# Side-chain edits in a nanobody against a LacI/GalR-like sensor domain protein

The target is an Actinomycetes transcriptional regulator containing a LacI/GalR-like sensor domain. The sequence used may cover just one domain.

Target sequence: MLIDPANDPPPGVPSVAAANWQGGMAATEHLVGLGHRRIAVIGGPGRTARDGGRVAGYRSAMAAAGLPVPSAYVRYGEISEAGARHRMGALLDLPEPPTAVFVCSDQMVPGVYRAVRGRGLRVPRDISVVGFDDLPQARWITPALTTVRQPLSEMAGAALRTLLRLMTGEVPEAIRTELSTRLMVRSSTAPPHHAPL

Starting nanobody: QVQLVESGGGLVQAGGSLRLSCAASGFTLSDYNTAWFRRAPGKEREFVAYIHSKTGITTYTDSVKGRFTISRDHAKNTVSLQMNSLRPEDTAVYYCAKYYREIRISSFYWGQGTRVTVSA

Backbone model:
């Protein structure tokens, strides 16, 4: 979605920033629903609205579930495989490692998988992983990645239809409901390997 | 017939306070998770505050934590945002949103927005 920063969007136009928060919520709620209690997040650079929104969604879901978020469980950094490998390694080296991680971009997931494999652990058996974006490689990496999909094509189409209706003076009441994120469940998540204590 | 209407915006000096209200008609607002978002000039909408429908648990974005309080009033069918110690960077249009999540799909319904301007 292209956003014109000088102008407010019309009512009913999908919001990418709101979808980032929703997606972070959904990814984390999925892990909570599987029984995970120690859930970490690996975000991109902390100054972007995109990654800040996804981490805020994670925090909202953890708070709603009554689960703590240690400061060490929240890692920010560049969106790269090498950076993500480093950050996941730091998480795995904690005295109480997470059993699941929300990785805020699929681009970082191969680095996360390498960090897990490099410690003799397995996804999803030892660590559950949820990504974001639903990039093509999410279907091809091993295991196939559970990830959040933004319906960008559908959002662009809905935005265009909304704009056309407003230009003709129509009342867009039905359009006020925004298309949002979908969780694409694949093979990278499972209940915690050991029963929660 | 379903509506969310924000009110309470205006001009305020830095350090001041405002109380935003989000009134619902056509449904019971406390049956839904609700959130406040804001959009500053030239920026994307960002999450501000959230209240979970069943538990009443609230969360906030870091920049407003300790200054803003989300609450609801069942009798008035409203959700409010008490904004204290306002700063110029809080200047934005504030939106109330109803949302819910079914299994794997999340949806929003937005209010019209109310403008808040914080002068130095």
């Amino acid at each position: 979605m292209l956003i014109d920063p000088a102008n407010d969007p019309p009512p009913g136009v999908p919001s990418v920033a709101a979808a980032n928060w929703q997606g972070g919520m959904a990814a984390t709620e999925h892990l909570v629903g599987l029984g995970h209690r120690r859930i970490a997040v690996i975000g991109g650079p902390g100054r972007t609205a995109r990654d800040g929104g996804r981490v805020a969604g994670y925090r909202s879901a953890m708070a709603a579930a009554g689960l703590p978020v240690p400061s060490a469980y929240v890692r920010y950094g560049e969106i790269s495989e090498a950076g993500a490998r480093h950050r996941m390694g730091a998480l795995l080296d904690l005295p109480e490692p997470p059993t699941a991680v929300f990785v805020c971009s699929d681009q970082m997931v191969p680095g996360v998988y390498r960090a897990v494999r490099g410690r003799g652990l397995r996804v999803p058996r030892d660590i559950s992983v949820v990504g974001f974006d639903d990039l093509p490689q999410a279907r091809w990496i091993t295991p196939a990645l559970t990830t959040v999909r933004q319906p960008l094509s559908e959002m662009a189409g809905a935005a265009l239809r909304t704009l056309l209706r407003l230009m003709t003076g129509e009342v867009p009441e039905a359009i006020r409901t925004e298309l949002s994120t979908r969780l694409m469940v694949r093979s990278s998540t499972a209940p915690p390997h050991h029963a929660p204590l | 017939q379903v509506q969310l209407v924000e009110s309470g915006g205006g001009l305020v000096q830095a350090g001041g306070s405002l109380r935003l209200s989000c009134a619902a008609s056509g449904f019971t607002l406390s049956d839904y998770n609700t959130a406040w978002f804001r959009r500053a000039p030239g920026k994307e909408r960002e999450f501000v505050a959230y209240i979970h429908s069943k538990t009443g648990i609230t969360t906030y974005t870091d920049s407003v934590k300790g200054r803003f309080t989300i609450s609801r009033d069942h009798a008035k069918n409203t959700v409010s945002l008490q904004m204290n110690s306002l700063r110029p960077e809080d200047t934005a249009v504030y939106y109330c949103a109803k949302y819910y999540r079914e299994i794997r799909i999340s949806s929003f319904y937005w209010g019209q927005g109310t403008r808040v301007t914080v002068s130095a």

The target's site combines a helical face, including A18, W21, Q22, M25, E29, S60 and A64, with a strand running from L179 to L183. The nanobody meets the helices with its framework, CDR2 and CDR3, and CDR3 also pairs with the strand through backbone hydrogen bonds. Numbering is sequential along each chain and follows no antibody scheme.

Every structure and outcome here reflects a computational model's picture of the interface, with nothing measured at the bench. Each variant is made from, and compared with, the best nanobody so far, called the parent sequence.

1. T59L+R101H+F108H gives a much lower predicted affinity. In the parent sequence, T59 hydrogen-bonds to target S60, R101 forms a salt bridge with target E29, and F108 lies against target A18, W21 and Q22. The variant cannot be placed reliably on the target, and no single edit can be blamed.

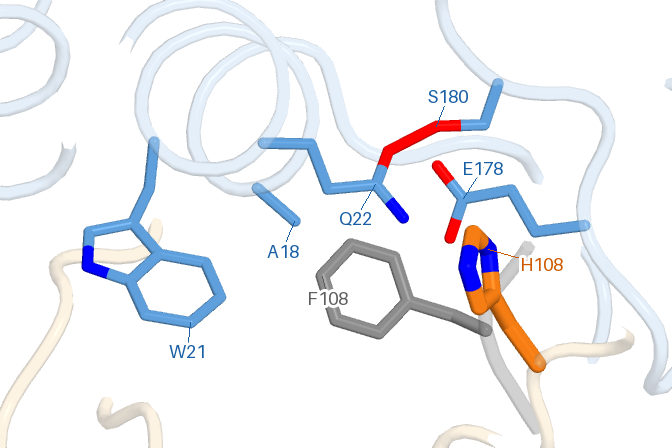
F108H, overlaid on the parent sequence's pose near target A18, W21 and Q22, with the old side chain gray, the new one orange and target residues blue. The close-ups each come from a single predicted structure, whose polar contacts are dashed; a bond that most other predictions lack is treated as absent in the text.

2. With F108M, predicted affinity is much higher. Methionine keeps the contacts with target W21 and Q22 but leaves A18, and its backbone hydrogen bond moves from target E178 to L179. Binder Y99 gains a hydrogen bond to target E29, and binder R45 reaches target S15. A flexible hydrophobic chain may let CDR3 settle better than a rigid ring does. This variant becomes the parent sequence.

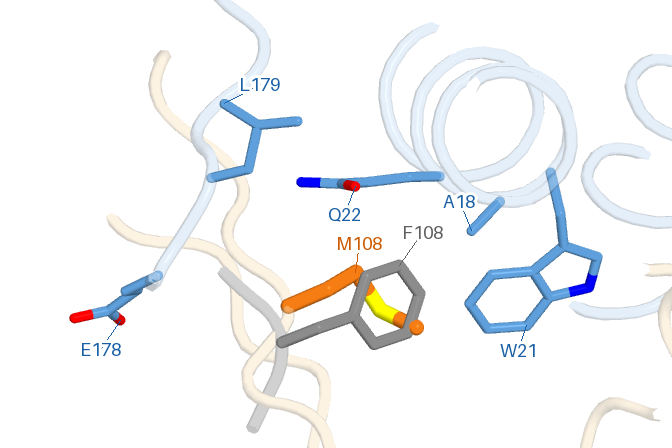
F108M among target A18, W21, Q22, E178 and L179.

3. R101S lowers predicted affinity. Arginine rests against target E29 and pairs with its charge, whereas serine offers only a hydrogen bond. A short, neutral side chain is probably a poorer partner for this glutamate.

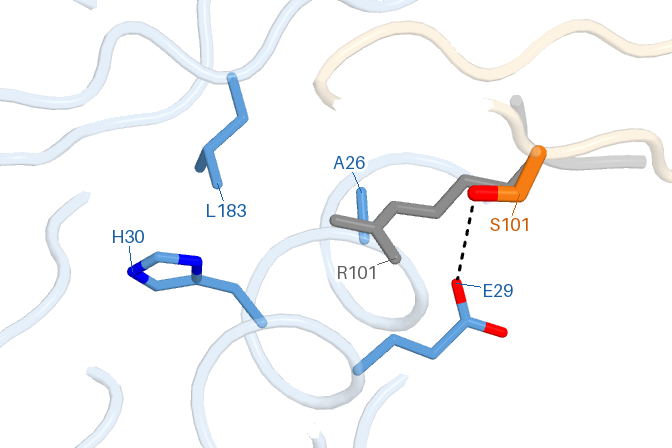
R101S with target A26, E29, H30 and L183.

4. For T59E+Y99H+S107K, predicted affinity is far lower. The replaced residues hydrogen-bond to target S60, E29 and S180, respectively, and binder Y99 also covers target W21, Q22 and M25. Several polar contacts are thus disturbed together, but the model finds no dependable arrangement that would show what replaces them.

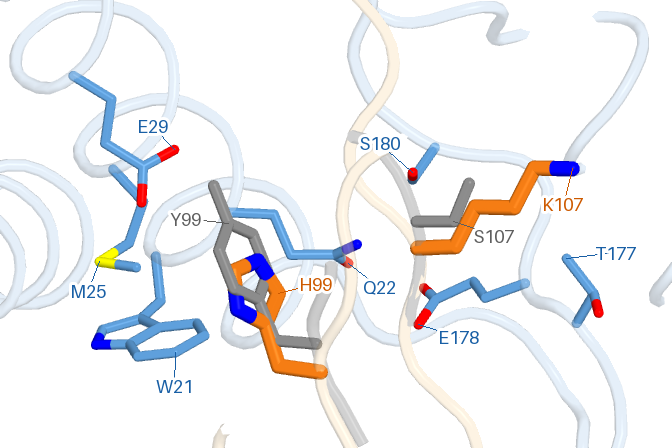
Y99H and S107K with target W21, M25, E29, E178 and S180.

5. I57A raises predicted affinity and is carried forward. In CDR2, isoleucine touches target A63 and A64, while alanine reaches only A63. Losing a contact does not explain the gain, though a smaller side chain may sit more easily against this helix.

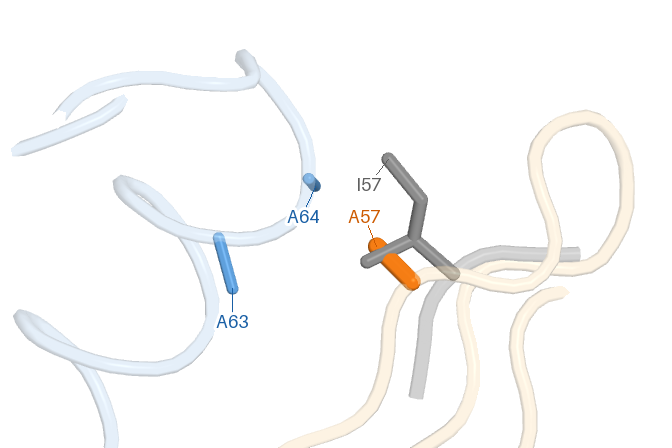
I57A beside target A63 and A64.

6. S107V leaves predicted affinity about the same. Valine stays against target E178 but lacks the hydroxyl that bonds to target S180. Gains elsewhere may compensate: binder Q112 meets target A174, and the backbone bond from binder M108 to target L179, which varies between models, reappears. The parent sequence keeps serine.

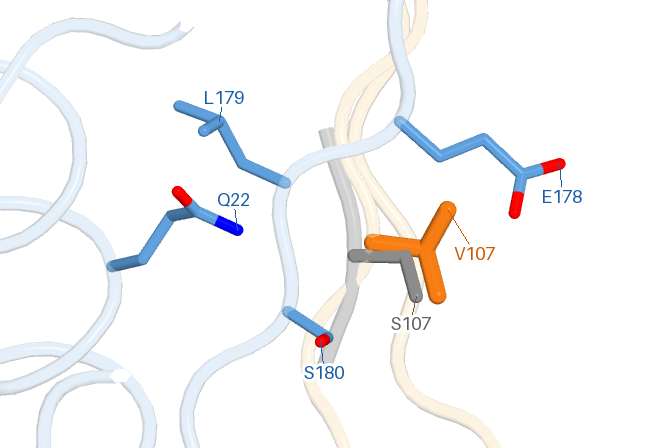
S107V with target Q22, E178, L179 and S180.

7. T59Y+Y100W+R101K makes little difference to predicted affinity and is not kept. Binder Y59 trades the hydrogen bond to target S60 for packing against target R59 and S60. Binder W100 loses the tyrosine's hold on target E178, and K101 only grazes target E29 and its neighbours. Gains and losses may cancel, but the individual effects cannot be separated.

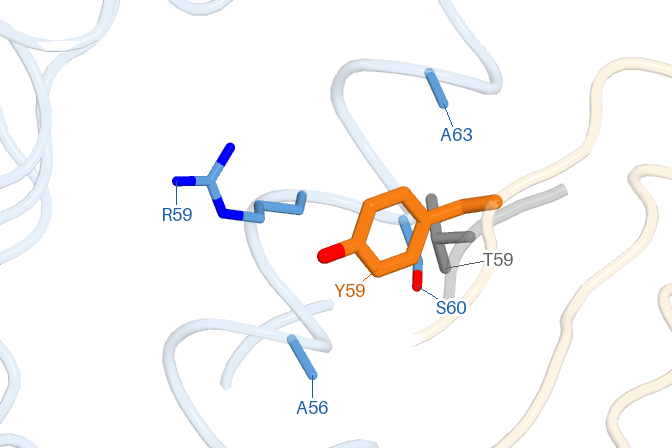
T59Y near target A56, R59, S60 and A63.

8. H52V has lower predicted affinity than the parent sequence. Valine still touches target A64, but binder A57 loses target A63 and binder Y99 loses target Q22. The histidine may help seat CDR2 in a way that a short, branched side chain cannot.

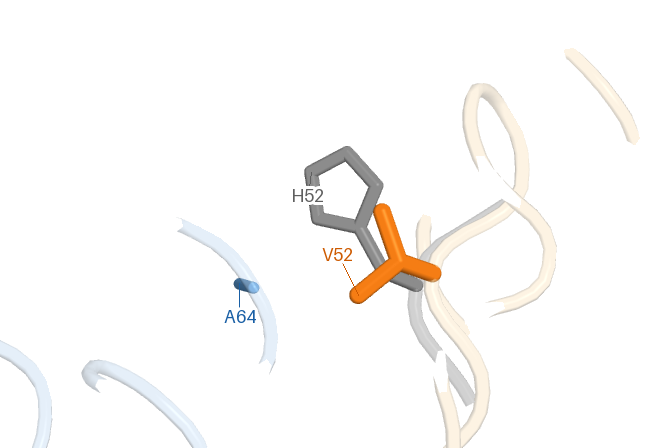
H52V beside target A64.

9. After Y50T, predicted affinity is much lower. This CDR2 tyrosine spans target W21, M25 and S60, while threonine reaches only W21. The large ring apparently bridges two helices, a job for which threonine is too short.

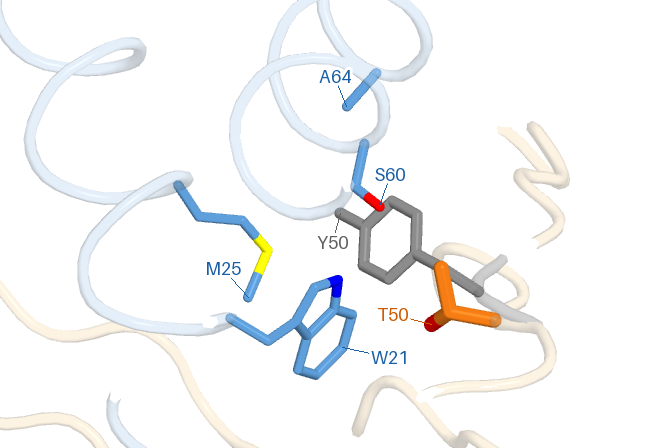
Y50T with target W21, M25, S60 and A64.

10. N33S+S53G+R104L yields higher predicted affinity, and all three edits enter the parent sequence. Binder positions 33 and 53 make no lasting target contact before or after. Leucine at 104, like arginine, bonds through its backbone to target L183 and leans on target V185. Elsewhere, binder Y50 gains target A64, and binder R39 loses a salt bridge with target D8. Leucine may suit its nonpolar neighbours, or the other edits may relax CDR1 and CDR2, so the credit stays with the group.

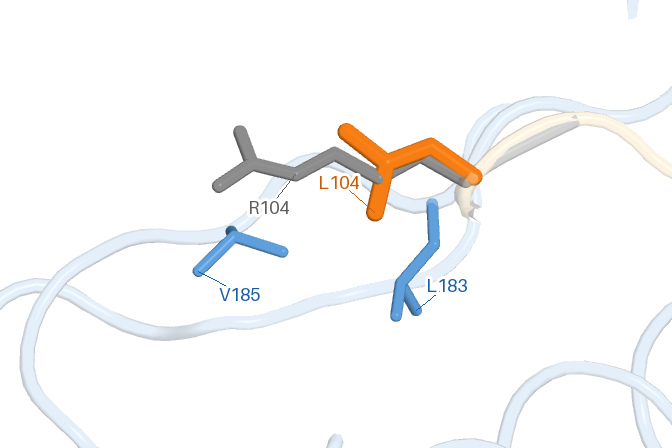
R104L beside target L183 and V185.

11. Y99F sharply lowers predicted affinity. The ring still covers target W21, Q22 and M25, but without its hydroxyl it loses both the hydrogen bond and the packing with target E29. Binder A35 also parts from target W21, and binder Y100 stops packing against target E178. The hydroxyl seems to anchor CDR3 at the polar edge of a hydrophobic patch.

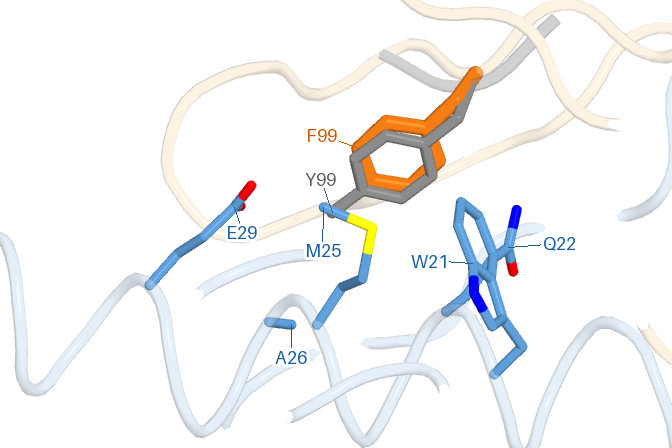
Y99F among target W21, Q22, M25, A26 and E29.

12. With S106L, predicted affinity is far lower. Leucine keeps the backbone bond to target T181 and adds contact with target A26, but the hydrogen bond to target Q22 disappears. Binder Y99, Y100 and L104 all lose some packing, suggesting that the extra bulk displaces the surrounding loop.

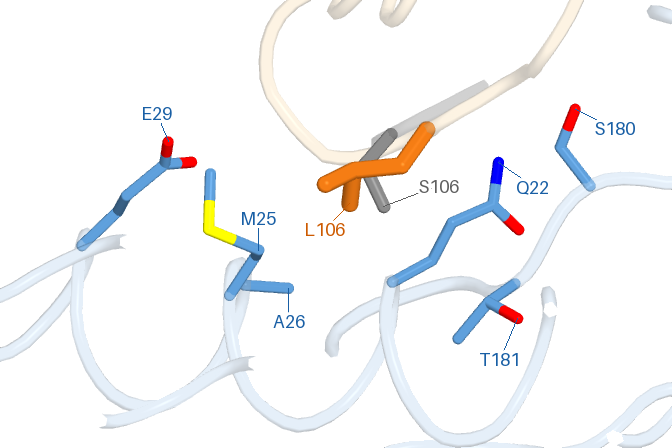
S106L with target Q22, M25, A26 and T181.

13. Y50Q+I105A+Y109P results in much lower predicted affinity. In the parent sequence, Y50 spans the target helices, I105 skims the strand, and Y109 hydrogen-bonds to target R176. No trustworthy pose emerges for the variant. Losing the ring at 50 is a plausible cause, given Y50T, though the alanine or the backbone constraint of proline could also contribute.

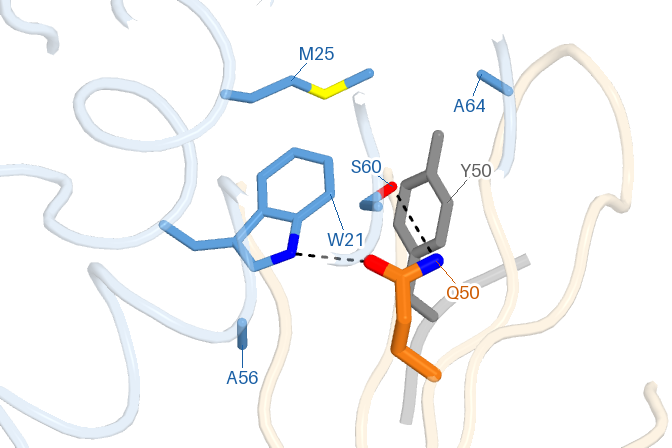
Y50Q with target W21, M25, A56, S60 and A64.

14. I105P brings predicted affinity down. Both residues merely brush target S180, T181 and R182, but with proline, binder L104 loses its backbone bond to target L183 and binder Y100 lets go of target E178. Proline probably bends the loop away from the shape needed for strand pairing.

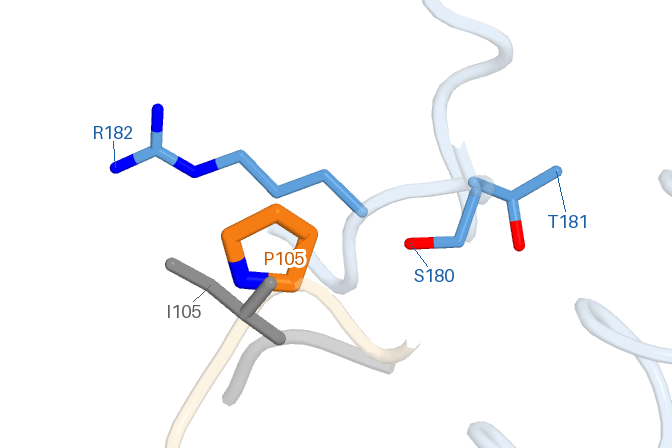
I105P alongside target S180, T181 and R182.

15. For S107K alone, predicted affinity is essentially unchanged, and serine stays. Lysine forms a salt bridge with target E178 but gives up the hydrogen bond to target S180, and binder Y100 no longer packs against that glutamate. This looks like an even trade. It also suggests that S107K was not the main problem in variant 4, although the parent sequence differed.

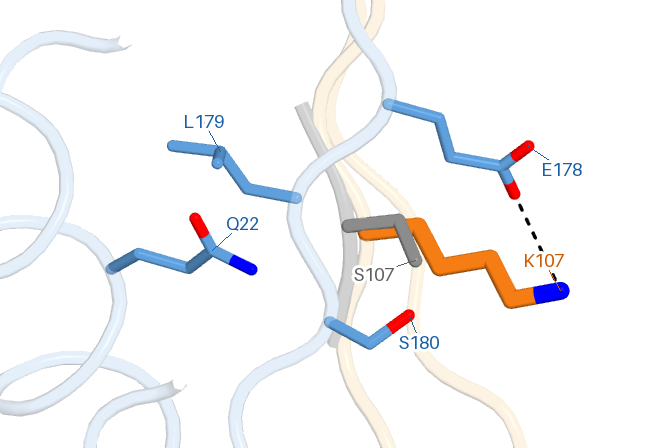
S107K near target Q22, E178, L179 and S180.

16. S107N roughly matches the parent sequence in predicted affinity and is not adopted. Asparagine preserves the hydrogen bond to target S180 without packing against target E178. Taken with valine and lysine, this suggests that neither contact is essential on its own.

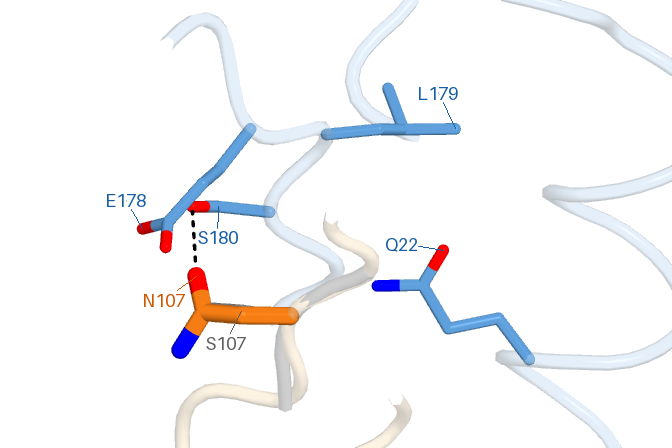
S107N with target Q22, E178, L179 and S180.

17. L104W produces no clear change in predicted affinity, so leucine remains. Tryptophan retains the backbone bond to target L183 and the contact with target V185, and adds packing against L183. The extra surface brings no evident benefit, perhaps because the backbone does much of the work here.

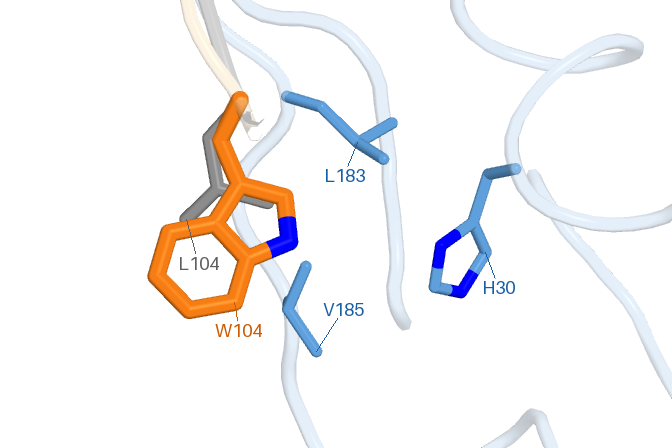
L104W near target H30, L183 and V185.

The best design overall is variant 10, which carries N33S+S53G+I57A+R104L+F108M. Its predicted affinity is much higher than that of the starting nanobody, and its interface is modelled with confidence.

Final nanobody: QVQLVESGGGLVQAGGSLRLSCAASGFTLSDYSTAWFRRAPGKEREFVAYIHGKTGATTYTDSVKGRFTISRDHAKNTVSLQMNSLRPEDTAVYYCAKYYREILISSMYWGQGTRVTVSA

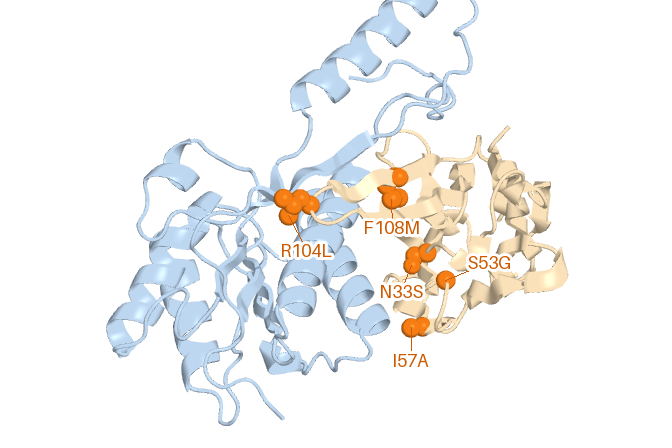
The final complex, with the target pale blue, the binder pale orange and side chains that differ from the start as orange spheres.

On the target's helical face, the predictions favor tyrosines at binder positions 50 and 99, both covering target W21 and M25. Position 50 appears to need the ring's reach, and position 99 its hydroxyl for target E29. That glutamate also prefers arginine to serine at binder position 101. Nearby in the binder, methionine is strongly favored over phenylalanine at 108, while alanine does better than isoleucine at 57 and histidine better than valine at 52.

Along the target's strand, the predictions favor a CDR3 whose backbone at 104, 106 and 108 pairs with target L183, T181 and L179. Binder position 104 accepts leucine or tryptophan, position 106 suits a small serine, and position 107 tolerates nonpolar, polar or positive side chains. The changes to avoid are bulk at 106, proline at 105, a short side chain at 50, and loss of the groups that engage target E29.